An arginine projecting from a helix, just ahead of a pair of glutamates, was the landmark of this site on a Nudix hydrolase domain-containing protein from Pseudomonadota. Beside that helix lay loops and a stretch of strand, and a 70-residue minibinder spanned the area with two helices. All structures and changes in binding described here were computed, not measured.

Target sequence: MQDTTPLRWRPAPGIRFKVLGLHWRGAAVLAAEVPDDDGRIKGMRPLGGSVNFGETAQAAVIREFREELGIDIRTVGAADYVENLFVHHGAPGHEVIAVFEVVFPEGAYESVDRIAFHEDSGTLCHASWVDPDTLDLPGRPALYPDGLRGIIDRRRQAGGPLKGRPPVTGS

Starting binder: MTPEEQDQHDRDSIRINQKFLRMLQELLDAAIAAGDAKDARQYQANLNYPKSALRRAKRSLAESQAARRQ

The predicted pose of the binder on its target:
């Protein structure tokens, strides 16, 4: 007996728990370049990654910056959260992202405009400080992920990430 | 942080920053060979922190070992 109907196998939907760290240099936030298939920068996404089993979100963002940039950051305040429910090529996606303000140790990348690093996959990436107000405009890269702009806007209204930050390059 | 935990943190820092220095040196050499002065300047500047972090981690580990020589 031949099965004449192809089986469509889909993995069970899961919730991905991720973290991001916002490091500010004035009005600009450190974000990784996200290229499209043609190599154009389609978006800018702050650094972070997945939360491992048995790990708090705060521990995860500290670990991610250590692994990716070799620095021991500190978080400032509590995280804000983004919930992203979306459909990509017919499949549902669900992410929860904890967003932290972060402080770099003294001296870290202070004279650098663009940082080269490898993400966990080994892919070479570059990050730079970008003013979010230059993103999400016609002909300009998007600010990733969706929902992050809302967090940034709320924090600016509540006294902003610049109020408690010393005027130190790269910190 | 216990002394054992601090030593492990320092060993990890050494490993991570040695890997960074290798990657950055390759990028710098490639930028120089390509005549890309802007990228070369940026990769050269990228080397500063990992070099300093490596030096600090090695010093911290050595001091920890010296303190235990009793």
């Amino acid at each position: 007996m031949q099965d004449t109907t192809p089986l469509r196998w889909r993995p069970a939907p899961g919730i991905r728990f991720k973290v991001l760290g916002l490091h500010w240099r004035g009005a600009a936030v450190l974000a990784a370049e996200v290229p499209d298939d043609d190599g154009r920068i389609k978006g800018m996404r702050p650094l972070g990654g997945s939360v491992n089993f048995g790990e708090t979100a705060q521990a995860a963002v500290i670990r991610e910056f250590r692994e990716e940039l070799g620095i021991d950051i500190r978080t400032v305040g509590a995280a804000d959260y983004v919930e992203n429910l979306f459909v990509h090529h017919g499949a549902p996606g669900h992410e929860v992202i904890a967003v932290f303000e972060v402080v770099f140790p003294e001296g870290a990348y202070e004279s650098v405009d663009r940082i080269a690093f490898h993400e966990d996959s080994g892919t070479l990436c570059h990050a730079s400080w970008v003013d979010p107000d230059t993103l999400d405009l016609p002909g300009r890269p998007a600010l990733y992920p969706d929902g992050l702009r809302g967090i940034i806007d709320r924090r600016r209204q509540a006294g902003g990430p610049l109020k408690g930050r010393p005027p130190v390059t790269g910190s | 942080m216990t002394p054992e935990e601090q030593d492990q943190h320092d060993r990890d820092s050494i490993r991570i920053n040695q890997k960074f220095l290798r990657m950055l040196q390759e990028l710098l050499d490639a930028a120089i060979a390509a005549g890309d002065a802007k990228d070369a300047r940026q990769y050269q500047a990228n080397l500063n922190y990992p070099k300093s972090a490596l030096r600090r981690a090695k010093r911290s580990l050595a001091e920890s070992q010296a303190a235990r020589r009793q």

The first mutant was N17→Q in the binder's first helix, where the asparagine only grazed the target's loop residue G70. Predicted binding was stronger. The glutamine hydrogen-bonded to the G70 backbone, probably because its extra methylene brought the amide within reach. This became the best design so far, on which the next edits were made.

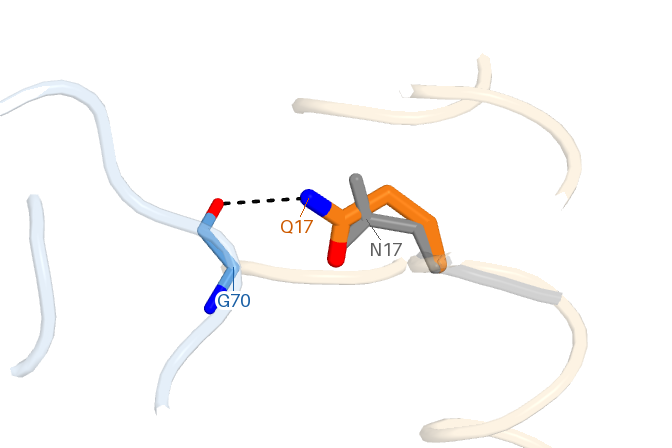
N17→Q beside the target's G70, with the old side chain in gray, the new one in orange and target residues in blue. Each close-up shows one of several predicted models, with close polar atoms joined by dashes; a bond that most other predictions lack is treated as absent in the text.

Y43→F, in the second helix, removed the hydroxyl from a tyrosine that rested against the target's A116 and hydrogen-bonded to its H126. Predicted affinity decreased, and Y43 stayed. The phenylalanine made no hydrogen bond and only skimmed A116, suggesting that the hydroxyl both tethered the binder to H126 and helped seat the ring.

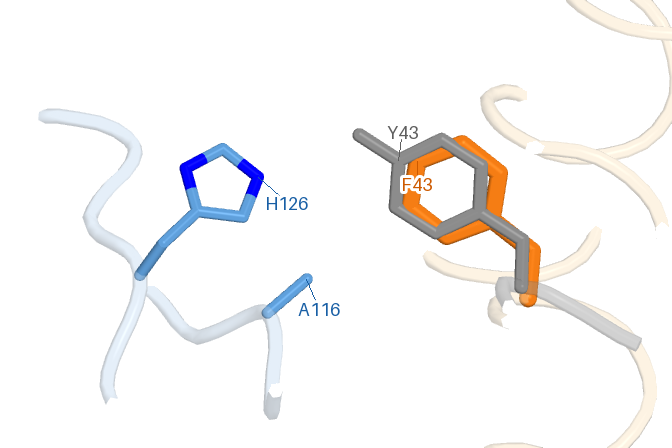
Y43→F with the target's A116 and H126.

Y49→E, further along that helix, replaced a ring lying against the target's I71, G107 and A108. Predicted binding was about the same, so the edit was left out. The glutamate still touched I71 and A108, and it reached Y109, hydrogen-bonding to its backbone. That polar contact may have offset the loss of the ring.

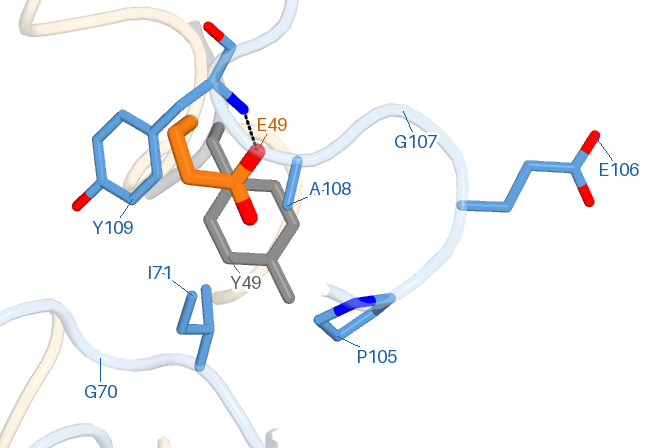
Y49→E among target residues G70, I71 and P105 to Y109.

The next mutant combined D12→A and M23→L in the first helix. D12 had brushed the target's R66, while M23 lay across its strand residues A116, F117 and H118. This was a poorer predicted binder and was dropped. The alanine still brushed R66, but the leucine missed A116. A shorter, branched side chain may have covered the strand less well, though losing a negative charge near R66 could also have mattered.

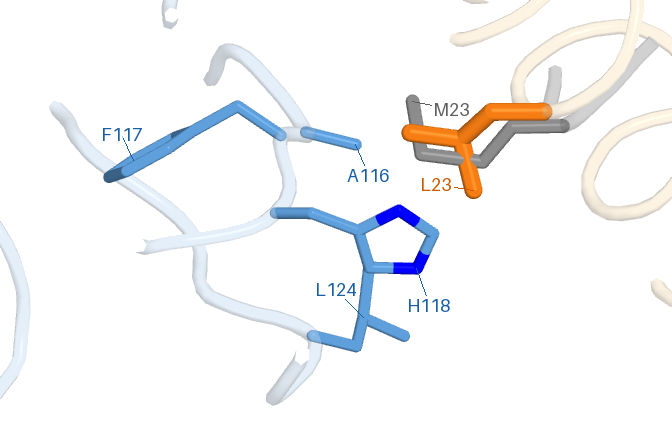
M23→L against the target's A116, F117, H118 and L124.

D12→L came with I16→M, which changed an isoleucine that leaned on the target's R66. Predicted binding was weaker, and neither was kept. The methionine touched R66 and E67, the leucine had no lasting target contact, and the binder's H9 backbone and S13 lost hydrogen bonds to R66. Disturbing the arginine's surroundings was the likely cost, but it could not be assigned to either edit.

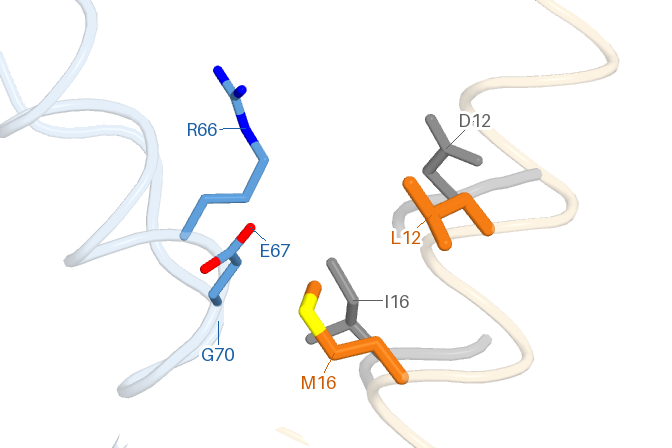
I16→M and D12→L near the target's R66, E67 and G70.

F20→H and Y49→K changed an aromatic residue on each helix. F20 had covered the target's E68, L69, G70 and F117, and Y49 its I71, G107 and A108. Predicted affinity decreased sharply, and the pair was discarded. The mutant could not be placed reliably on the target, so there were no contacts to interpret. Making two largely nonpolar contacts more polar at once may have been too much.

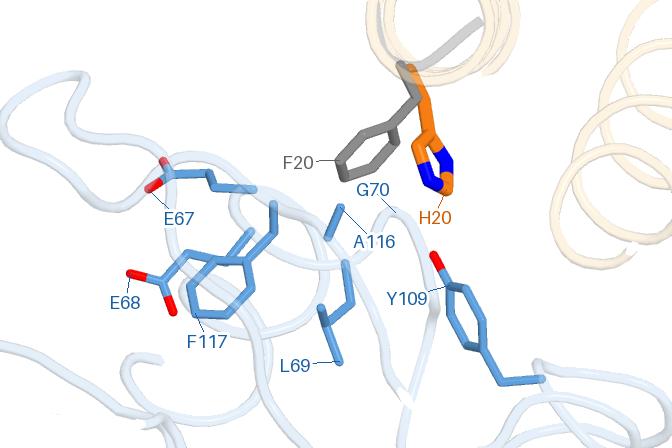
F20→H, laid onto the earlier design's pose, with target residues including E68, L69, G70 and F117.

H9→T altered a first-helix histidine that lay against the target's R66 and hydrogen-bonded to it through both side chain and backbone. The result was a poorer predicted binder, so H9 remained. Threonine kept only the backbone bond, and the binder's S13 lost its bond to R66 too. The larger histidine probably helped hold the arginine in position.

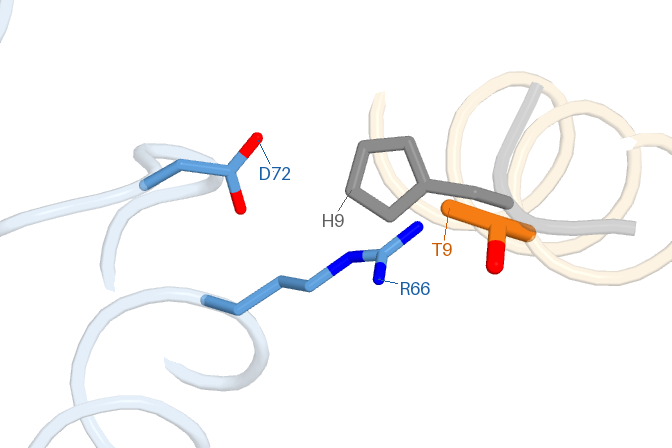
H9→T with the target's R66 and D72.

F20→W was paired with Y43→M, enlarging the ring over the target's L69 and replacing the tyrosine that met its A116 and H126. Predicted binding was much weaker, and both were rejected. No dependable binding arrangement emerged. Tryptophan may have been too bulky, and methionine lacked the tyrosine's hydroxyl, but the two effects could not be separated.

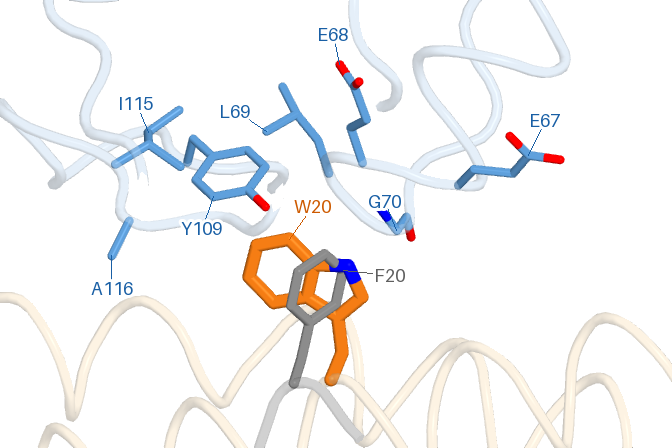
F20→W with target residues including E68, L69, G70 and A116.

Q17→K exchanged the amide bonded to the target's G70 backbone for a longer, positively charged side chain. Predicted affinity decreased steeply, and Q17 stayed. The model gave no trustworthy placement, leaving no contacts to explain the drop. Since the shorter asparagine also did less well than glutamine, this spot seemed sensitive to both reach and chemistry.

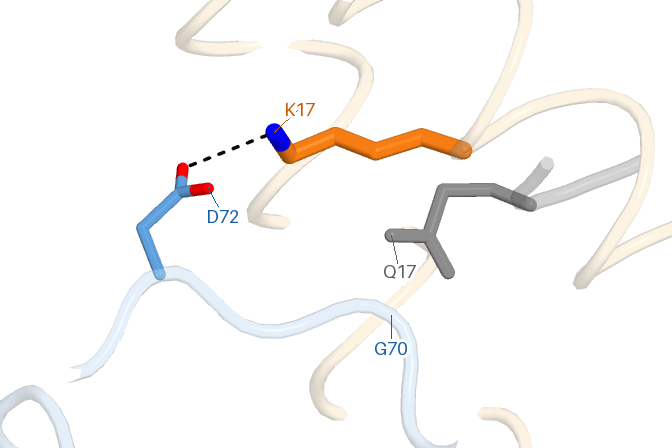
Q17→K near the target's G70 and D72.

S13→G removed a first-helix serine that hydrogen-bonded to the target's R66. Predicted binding was essentially unchanged, and the serine was retained. Glycine made only a glancing contact with R66, so the serine's bond apparently contributed little by itself.

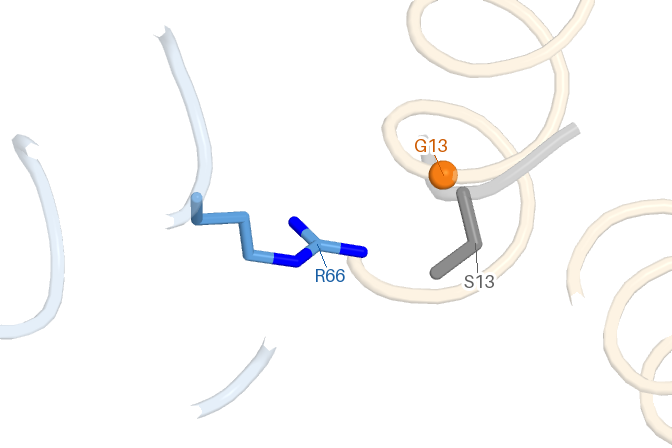
S13→G beside the target's R66.

Q42→E and Q44→S were made together in the second helix. In the best design so far, Q42 only lightly touched the target's loop residue R114, and Q44 had no persistent target contact. Predicted affinity increased, and both edits were carried forward. E42 lay along R114 and formed a salt bridge with it, while S44 stayed off the target. Charge pairing was the plausible explanation, although this mutant alone could not divide the credit.

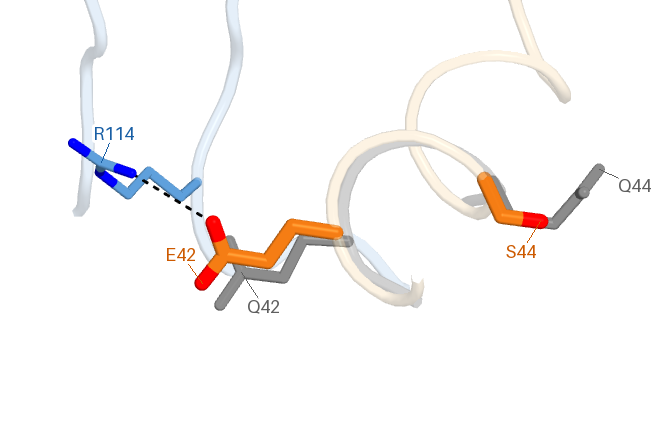
Q42→E and Q44→S with the target's R114.

R68→S changed a residue near the binder's C-terminus that had no regular contact with the target. It was an equally good predicted binder and was not adopted. The serine was also clear of the interface, which probably explained the indifference, although the binder's distant H9 lost a hydrogen bond to R66.

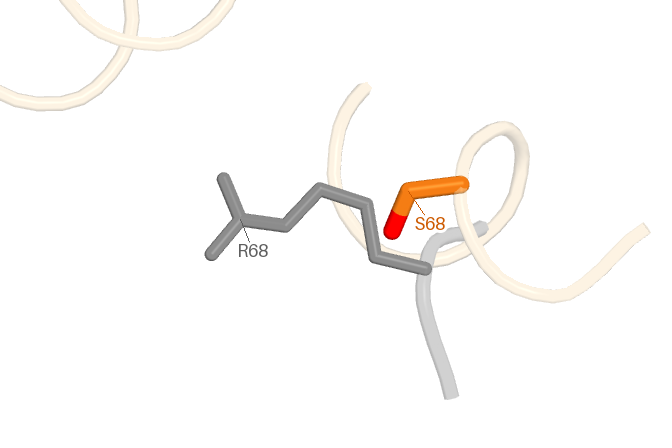
R68→S, with no target residue close enough to be drawn.

N46→Q lengthened a second-helix asparagine that hydrogen-bonded to the backbone of the target's R114 and A116. Predicted affinity held steady, and N46 remained. Glutamine kept the A116 bond and gave up the one to R114, while settling against Y109, I115 and A116. The added packing seemed to balance the lost bond.

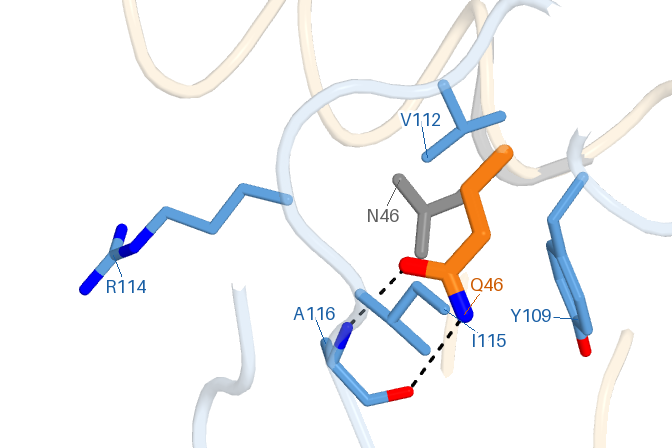
N46→Q among the target's Y109, V112, R114, I115 and A116.

E42→A cut back the glutamate paired with the target's R114, leaving S44 in place. Predicted binding was weaker, so E42 was kept. Alanine no longer reached the target. This showed that the side chain at 42 mattered, and supported the salt bridge as the likely source of the earlier gain.

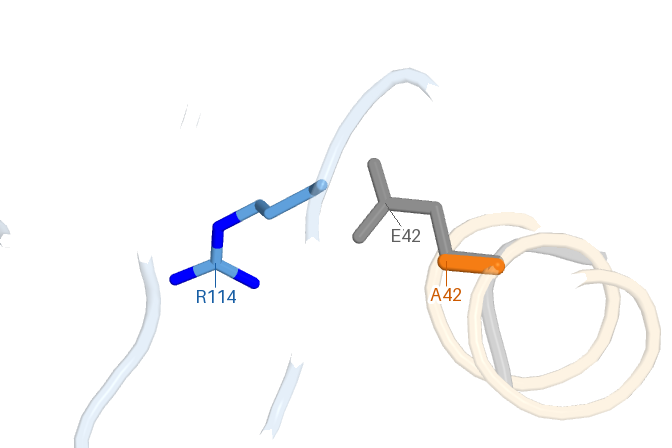
E42→A next to the target's R114.

F20→I put a smaller, branched hydrocarbon in place of the ring that spread over the target's E68, L69, G70 and F117. This was a much better predicted binder and became the best design so far. Isoleucine touched just L69, so the contacts alone did not explain the gain. A compact nonpolar group may have fitted more comfortably than a ring, which would also be consistent with the mutants containing histidine or tryptophan here, though each carried another edit.

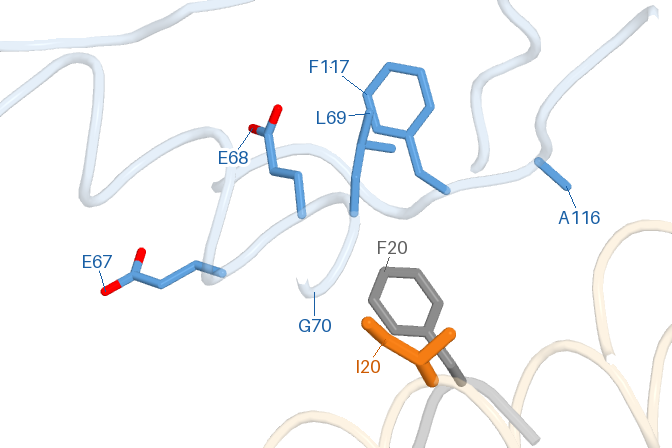
F20→I with target residues E67 to G70, A116 and F117.

A45→R, in the second helix, replaced an alanine in faint contact with the target's loop residue V112. Predicted binding hardly moved, and the alanine stayed. Arginine only skirted S111 and V112, apparently finding no firm partner at this edge of the interface.

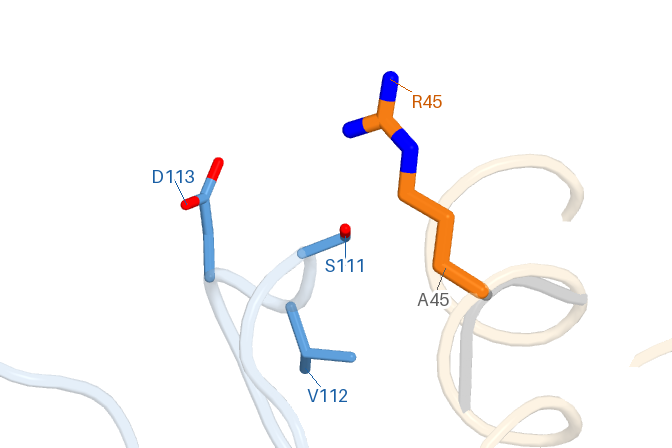
A45→R near the target's S111, V112 and D113.

The best design overall carried N17→Q, F20→I, Q42→E and Q44→S. Its predicted binding was much stronger than that of the starting binder, and its interface was modelled with confidence.

Final binder: MTPEEQDQHDRDSIRIQQKILRMLQELLDAAIAAGDAKDAREYSANLNYPKSALRRAKRSLAESQAARRQ

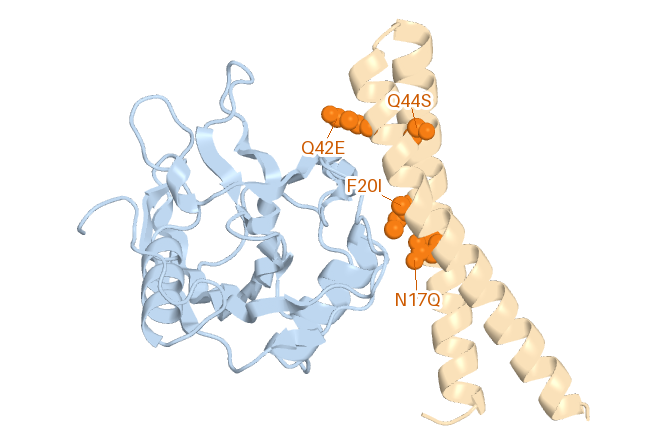
The final complex, with the target in pale blue, the binder in pale orange and side chains that differ from the start as orange spheres.

On the binder's first helix, the predictions favored a compact hydrophobic residue at 20 against the target's L69, glutamine at 17 to reach the G70 backbone, and histidine at 9 beside R66. They also favored leaving D12, I16 and M23 alone, though these were changed only in pairs. The binder's L27 met the target's L124 but was never varied.

On the second helix, they favored glutamate at 42 opposite the target's R114 and tyrosine at 43 to bond with H126. Either amide served at 46 against the target's backbone, and tyrosine or glutamate at 49, while the edits at 13, 45 and 68 made little difference. The things to avoid, by these predictions, were lysine at 17, threonine at 9, and losing the acid at 42 or the hydroxyl at 43. Histidine or tryptophan at 20 also looked risky, although both were tested only alongside another edit.